Mutating a nanobody against a DUF493 domain protein

The target, a DUF493 domain-containing protein from Bacteroidota: MEPSQFRDLLNENNAWPSVYMFKFICPSDASTIAEVKGLFQGEISDLVMRDSSNGNYVSITIKTRVHDAGEVITYYEKASHIKGLMAL

The starting binder, a 118-residue nanobody: QVQLQESGGGLVQAGGSLRLSCAASGTLGKLLSMGWYRQAPGKERELVAGITRGLFANYADSVKSRFTISRDNAKNTVYLQMNSLKPEDTAVYYCAAVDELNPGEIYWGQGTQVTVSS

Co-folded model of the target and the binder:
């Protein structure tokens, strides 16, 4: 999906500013988890983690306040550089 | 409750192309994020590309610009177009699916072999 199409969908479905919920899955290792948390730099209003049934992966749900659709897209773009992290 | 079946693997010369497909059944039309992982002999399974139901895609750095993930929500099928293949892309490729509402479990396909000869 092109970034402008994603921005339009975000604007159609959200009012800004708001608390936005990001979900990810990654290998269950401390460095990758720390990288994910570090993207938000203490702006996290809620954090939930759940291990996969075999313990090899962890899902991470982060709620944070975002100002606009561009900020959401920036978080996804930064997350895309974390090795092994899949956005949900 | 989700079954995944990969297809499209094979042997290809470096510089060539392959297209992988993965059809999901059982949880049709659900909120699934889907992706492709790969595992070379003696190495850990690694994420290649993922795509949300909303069509947001992300890629491993090693495959950016060469691989494209896409999906057909009506067919519950995810695709990986693999261009400019290199010998280091040789691996078993696994389809993966995750329920976006309950992401505590990953569903895996059986895998399809991709071999890139020099």
């Amino acid at each position: 999906m092109e970034p402008s199409q994603f921005r339009d969908l975000l604007n159609e479905n959200n009012a800004w500013p708001s608390v936005y919920m990001f979900k990810f899955i990654c290998p269950s290792d401390a460095s990758t988890i720390a990288e994910v948390k570090g993207l938000f730099q203490g702006e996290i209003s809620d954090l939930v983690m759940r291990d996969s049934s075999n313990g090899n992966y962890v899902s991470i749900t982060i709620k944070t306040r975002v100002h606009d659709a561009g900020e959401v897209i920036t978080y996804y773009e930064k997350a895309s550089h974390i090795k092994g992290l899949m956005a949900l | 409750q989700v079954q995944l079946q990969e297809s499209g693997g094979g042997l290809v010369q470096a510089g060539g192309s392959l297209r992988l497909s993965c059809a999901a059944s059982g949880t049709l039309g659900k909120l699934l994020s889907m992706g492709w992982y790969r595992q070379a002999p003696g190495k850990e399974r690694e994420l290649v590309a993922g795509i949300t139901r909303g069509l947001f895609a992300n890629y491993a750095d090693s495959v950016k610009s060469r691989f494209t993930i896409s999906r057909d929500n009506a067919k519950n099928t995810v695709y990986l177009q693999m261009n400019s293949l290199k010998p280091e892309d040789t691996a078993v490729y696994y389809c993966a699916a995750v329920d976006e509402l309950n992401p505590g479990e990953i569903y895996w396909g059986q895998g399809t072999q991709v071999t890139v000869s020099s």

The site spans the target's N-terminal helix around Phe6, a later helix carrying Tyr76 and Ser80, strands bearing Lys23, Ile25, Arg50 and Tyr57, and the tail from Gly84 to Leu88. The binder's CDR2 faces the helices and tail, while CDR3 reaches the strands and Leu88. Numbering runs sequentially along each chain, without an antibody scheme.

All structures and binding effects here are computed, and it would take experiments to confirm them. Each trial mutates the binder and is compared with the running best, initially the starting design.

1. Is predicted binding better after p.Leu55Ile + p.Ile106Val? Leu55 rests on target Met1 and shares a backbone hydrogen bond with it, while Ile106 lies against target Ile25 and Tyr57. No, it is worse. The pose shifts: Ile55 touches Met1, Pro3 and Phe6 without the hydrogen bond, and Val106 reaches only Ile25. Either loss could matter, and the pair does not separate them.

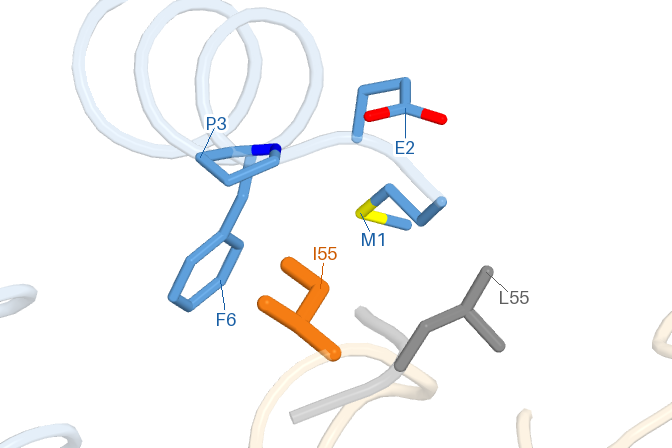
Position 55 in p.Leu55Ile near target Met1, Glu2, Pro3 and Phe6, with the old binder laid onto the new pose (old side chain gray, new one orange, target residues blue). These views use one predicted model apiece and draw its polar contacts as dashes; the discussion ignores those that don't recur across predictions.

2. Is p.Gly104Leu expected to be a favourable change? Gly104, in CDR3, only grazes the target's Arg50 to Ser53 stretch and Ser59. No, it is highly unfavourable. Leu104 lies against Arg50, but binder Glu100 loses its hydrogen bond to target Lys23, and Val98 leaves target Ile25. The loop may need glycine's small size or backbone freedom to sit properly.

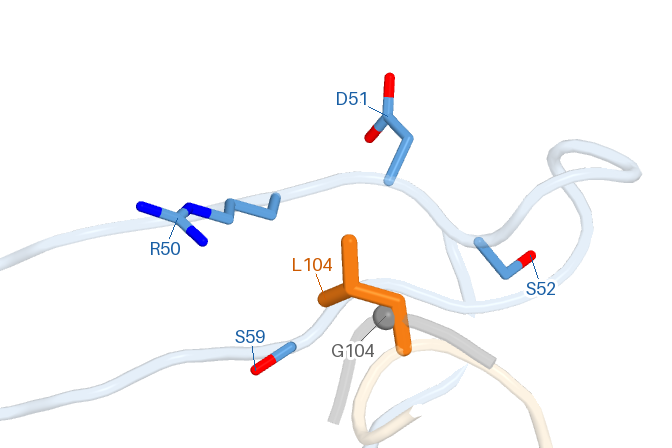
The mutation p.Gly104Leu beside target Arg50, Asp51, Ser52 and Ser59.

3. Is complex formation predicted to be favoured or disfavoured by p.Thr52Leu + p.Gly54Asp? Thr52 sits against target Ala87 and Leu88, and Gly54 brushes target Met1. Strongly disfavoured. In a shifted pose, Leu52 meets Ala79, Ser80 and Ala87 but gives up Leu88, while Asp54 contacts Met1 and forms a backbone hydrogen bond with it. Leucine may be too long for threonine's place, or aspartate's charge may suit its surroundings poorly.

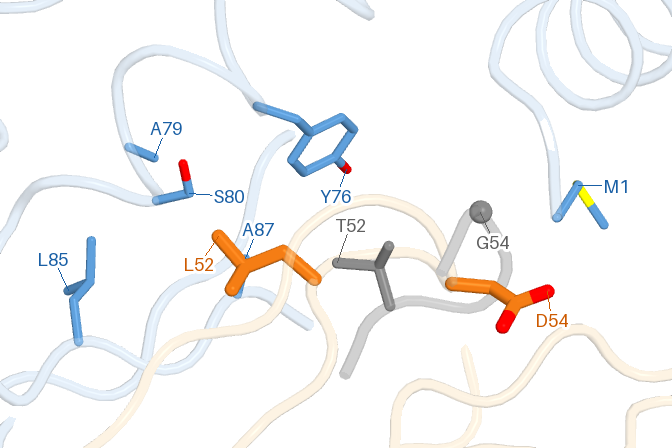
The mutations p.Thr52Leu + p.Gly54Asp near target Met1, Tyr76, Ala79, Ser80, Leu85 and Ala87, with the old binder laid onto the new pose.

4. Does modelled binding improve with p.Ser33Phe + p.Glu100Asp? Ser33 and Glu100 both touch target Leu88, and Glu100 also makes a backbone hydrogen bond to target Lys23. No, it is much worse. The complex cannot be modelled reliably, so there are no new contacts to read. A phenyl ring could crowd the target's tail, though the shorter acid at position 100 may contribute.

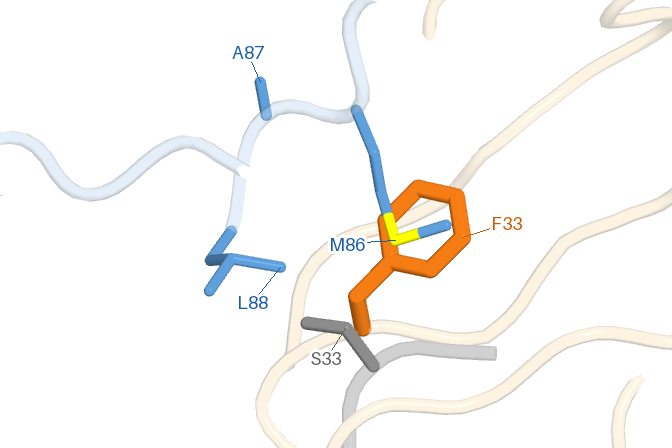
The mutation p.Ser33Phe beside target Met86, Ala87 and Leu88.

5. Could you say whether p.Asn102Asp + p.Pro103Asp is predicted to help? Asn102 skims target Arg50, and Pro103 nestles against target Ser59 and Leu88. It does not; the change is unfavourable. The pose moves, with Asp102 making a backbone hydrogen bond to target Lys23 and Asp103 meeting target Val48. Binder Glu100 loses both Lys23 and Leu88. Removing proline's rigid ring and adding neighbouring negative charges may rearrange CDR3.

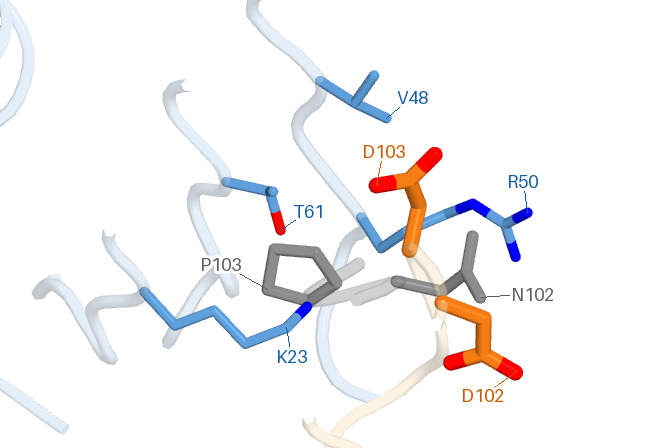
The mutations p.Asn102Asp + p.Pro103Asp near target Lys23, Val48, Arg50 and Thr61, with the old binder laid onto the new pose.

6. Does p.Phe56Trp + p.Gly104Lys favour or disfavour the modelled complex? Phe56 fits among target Phe6, Tyr76 and Ala87, while Gly104 lies lightly by the stretch around target Arg50. It disfavours it. Trp56 keeps Phe6 and Tyr76 but trades Ala87 for Glu77. Lys104 meets the like-charged Arg50, and binder Glu100 and Pro103 lose contacts. A side chain at 104 again seems to disturb CDR3, although the larger ring may share the blame.

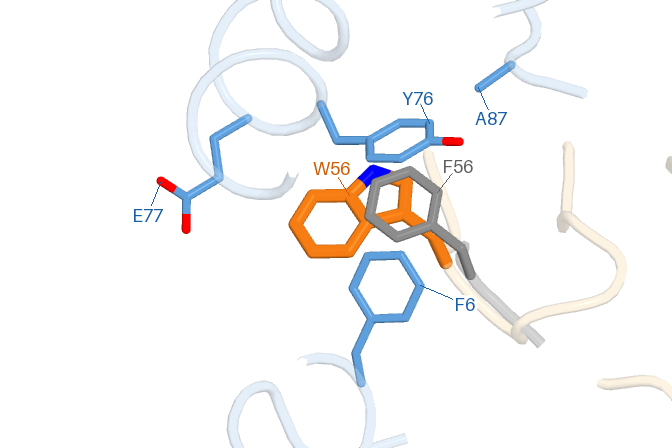
The mutation p.Phe56Trp among target Phe6, Tyr76, Glu77 and Ala87.

7. Is computed binding better after p.Gly35Ala + p.Val98Ala? Gly35 scarcely reaches target Met86, whereas Val98 bridges target Ile25 and Leu88. No, it is worse. Ala35 settles against Met86, but Ala98 only skims Ile25, Met86 and Leu88. Trimming valine probably leaves a hydrophobic gap that the new methyl group at 35 cannot make up for.

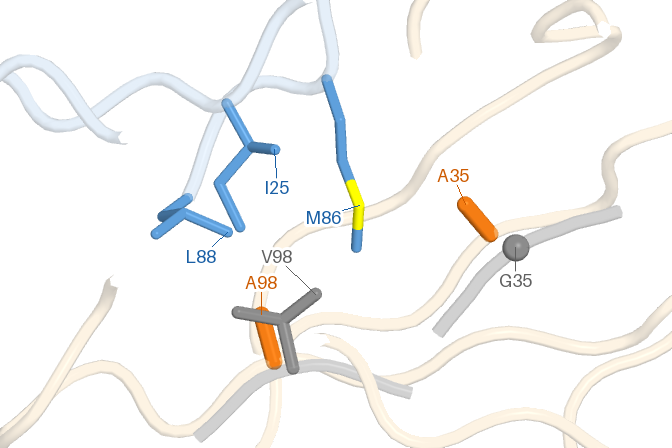
The mutations p.Gly35Ala + p.Val98Ala beside target Ile25, Met86 and Leu88.

8. Would p.Asn58Leu be favourable for predicted binding? Asn58 hydrogen-bonds to the backbone of target Leu85. No, it is very unfavourable. No dependable arrangement of the complex emerges. Leucine is similar in size to asparagine but cannot hydrogen-bond through its side chain, which suggests that this polar link helps position CDR2 against the tail.

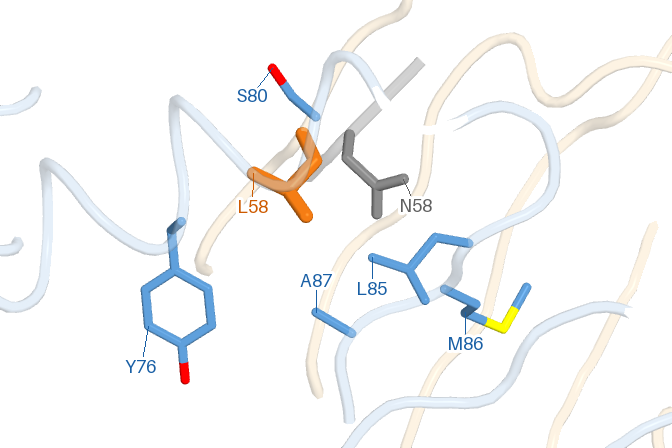
The mutation p.Asn58Leu near target Tyr76, Ser80, Leu85, Met86 and Ala87.

9. Is computed complex formation favoured or disfavoured by p.Gly54Leu? Gly54 has only its faint contact with target Met1. Favoured, and this design becomes the running best. Leu54 lies against target Phe6 and Leu9, probably burying a hydrophobic face of the N-terminal helix that glycine cannot reach. Position 54 evidently has room for a side chain, so size alone is unlikely to explain aspartate's part, if any, in trial 3.

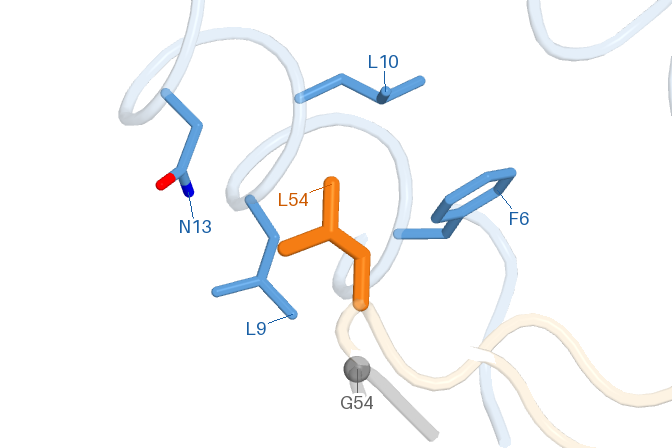
The mutation p.Gly54Leu beside target Phe6, Leu9, Leu10 and Asn13.

10. Is predicted binding better after p.Glu100Gln? In the running best, which now carries Leu54, Glu100 makes only glancing contact with target Lys23. Not better; it is about the same, and the mutation is not kept. Gln100 touches Lys23 just as lightly. The negative charge seems to contribute little, despite the nearby lysine.

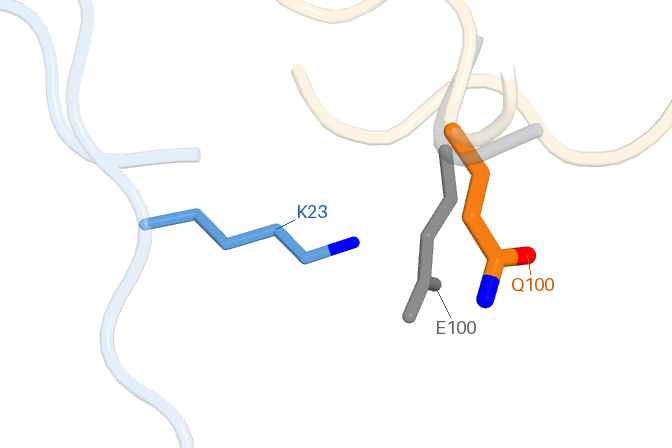
The mutation p.Glu100Gln beside target Lys23.

11. Is p.Gly35Pro + p.Thr52Ser a favourable change in the model? Gly35 sits just within reach of target Met86, and Thr52 rests on target Ala87 and Leu88. No, it is strongly unfavourable. Pro35 gains contact with Met86, while Ser52 retains little hold on the tail. Threonine's methyl group may fill useful space, and proline may distort the binder's strand, but neither effect is isolated.

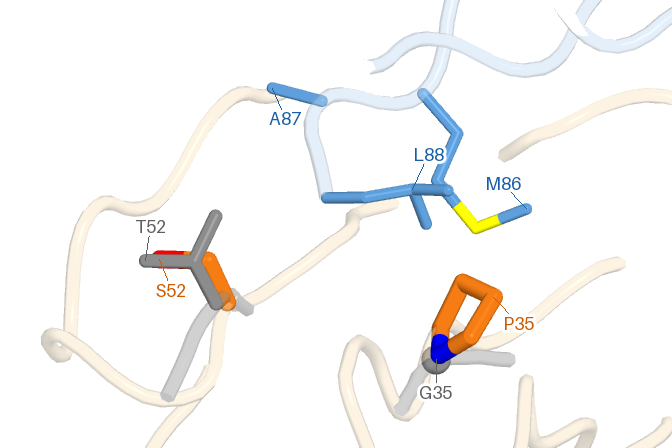
The mutations p.Gly35Pro + p.Thr52Ser beside target Met86, Ala87 and Leu88.

12. Is the predicted complex favoured or disfavoured by p.Arg53Lys? Arg53 has no consistent contact with the target. Neither; formation is essentially unaffected, and arginine stays. Lys53 also finds no lasting partner, as might be expected of a swap that keeps the charge. Binder Leu32 gains contact with target Leu88, and Ser33 a hydrogen bond to the backbone of target Ala87, with no evident benefit.

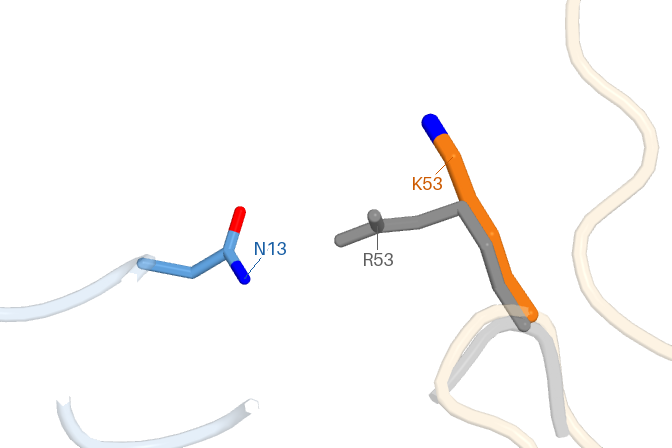
The mutation p.Arg53Lys near target Asn13.

13. Does computed binding improve after p.Phe56Lys + p.Tyr59Arg? Phe56 joins target Phe6, Tyr76 and Ala87, while Tyr59 grazes target Ser80. No, it is far worse. The binder shifts, Lys56 keeps only Phe6, and Arg59 has no stable contact. A flexible, charged chain is probably a poor substitute for a ring among aromatic neighbours, though the mutation at 59 could also cost something.

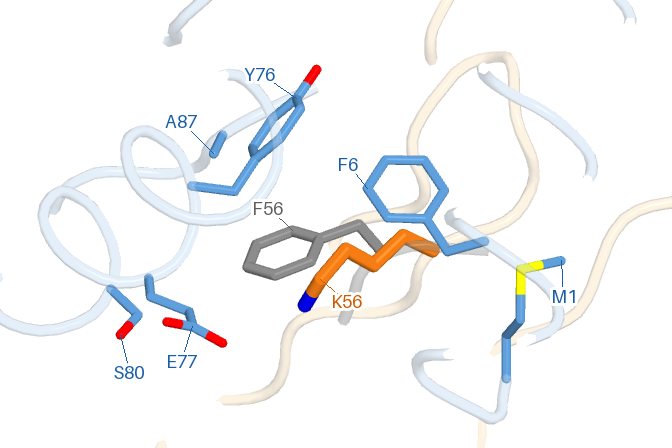
The mutation p.Phe56Lys near target Met1, Phe6, Tyr76, Glu77, Ser80 and Ala87.

14. Could you say whether p.Asp99Tyr + p.Ile106Pro is expected to be favourable? Asp99 has no regular target partner, and Ile106 leans on target Ile25 and Tyr57. Yes, it is favourable, and both mutations join the running best. Tyr99 makes no steady contact either, and Pro106 keeps Ile25 and Tyr57. Binder Leu101 gains a backbone hydrogen bond to target Arg50, and the Leu32 and Ser33 contacts of trial 12 reappear, while binder Tyr37 leaves Tyr57. The pair may shape CDR3 into a better fit, but neither mutation can be credited alone.

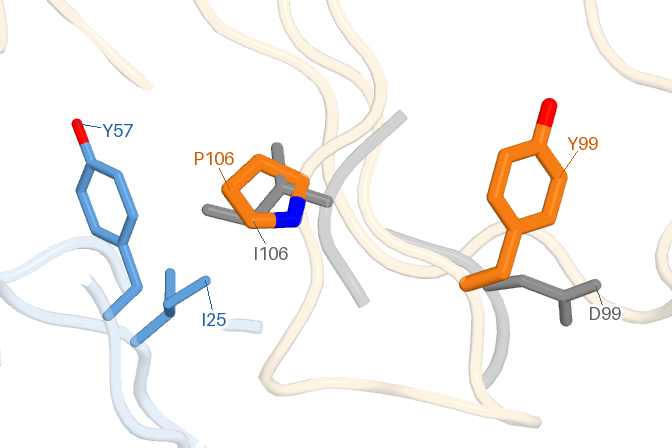
The mutations p.Asp99Tyr + p.Ile106Pro near target Ile25 and Tyr57.

15. Does p.Leu32Phe + p.Asn58Ser favour or disfavour complex formation in the model? Leu32 lies on target Leu88, and Asn58 holds its hydrogen bond to the backbone of target Leu85. It disfavours it. Phe32 keeps Leu88 and adds target Lys23, but Ser58 merely brushes target Ser80. Binder Leu54 loses target Leu9, and Leu101 loses its bond to target Arg50. Serine may be too short to reach Leu85, consistent with trial 8, though the bulkier Phe32 could also matter.

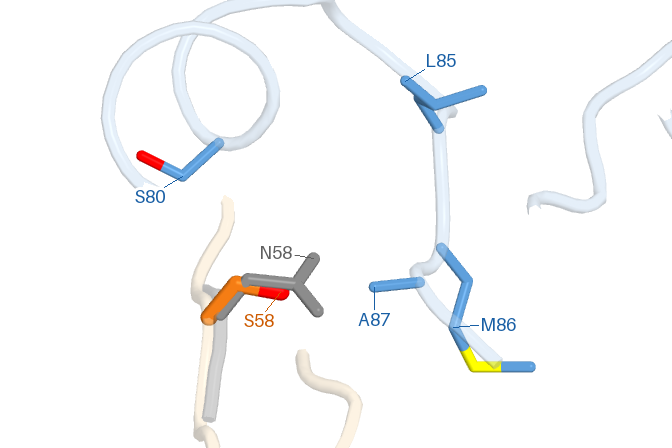
The mutation p.Asn58Ser near target Ser80, Leu85, Met86 and Ala87.

16. Is predicted binding better after p.Pro106Asp? Pro106 sits against target Ile25 and Tyr57. No, it is much worse. The model yields no trustworthy placement of the binder. Since isoleucine and proline both cover this patch, the likely problem is a charged group against a largely nonpolar surface, perhaps compounded by a looser loop.

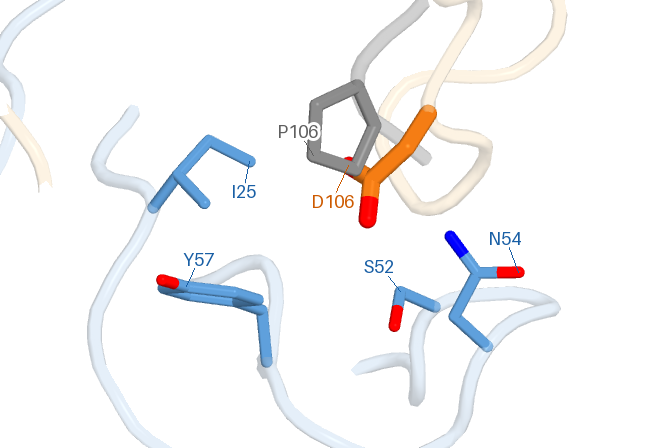
The mutation p.Pro106Asp near target Ile25, Ser52, Asn54 and Tyr57.

The best design overall comes from trial 14 and carries p.Gly54Leu + p.Asp99Tyr + p.Ile106Pro. It is predicted to bind far better than the starting nanobody, and its interface is modelled with confidence.

Its sequence: QVQLQESGGGLVQAGGSLRLSCAASGTLGKLLSMGWYRQAPGKERELVAGITRLLFANYADSVKSRFTISRDNAKNTVYLQMNSLKPEDTAVYYCAAVYELNPGEPYWGQGTQVTVSS

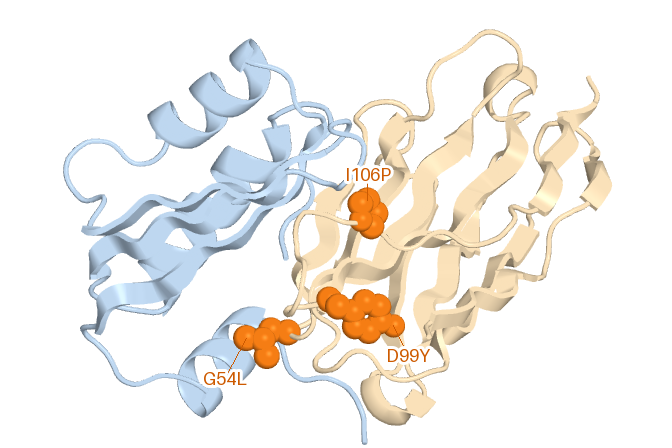
The whole final complex, with the target pale blue, the binder pale orange and side chains that differ from the start as orange spheres.

At the target's helices, the predictions favour hydrophobic coverage from CDR2. Binder Leu54 lies on Phe6, Leu9 and Leu10, Leu55 adds to Leu9, and Phe56 fits among Phe6, Tyr76 and Ala87. Leucine at 54 is the one gain isolated by a single mutation.

At the target's tail, they favour close fit and hydrogen bonds to the backbone. Binder Asn58 bonds to Leu85 and Ser33 to Ala87, while Leu32, Thr52 and Val98 gather around Leu88, and framework Leu47 covers Gly84 and Met86. Designs that resize positions 33, 52, 56 or 98 fare worse, though always with a second mutation present.

Along the strands, they favour a nonpolar residue at binder position 106 that reaches both Ile25 and Tyr57, with framework Trp108 also on Tyr57. Proline serves there in company with Tyr99. Nearby, binder Leu101 makes a backbone hydrogen bond to Arg50, Pro103 rests on Ser59, and Glu105 hydrogen-bonds to Ser53. Conservative swaps at binder positions 53 and 100 make little difference. The changes the predictions most clearly discourage are losing the asparagine at 58, putting a large side chain at 104, and placing a negative charge at 106.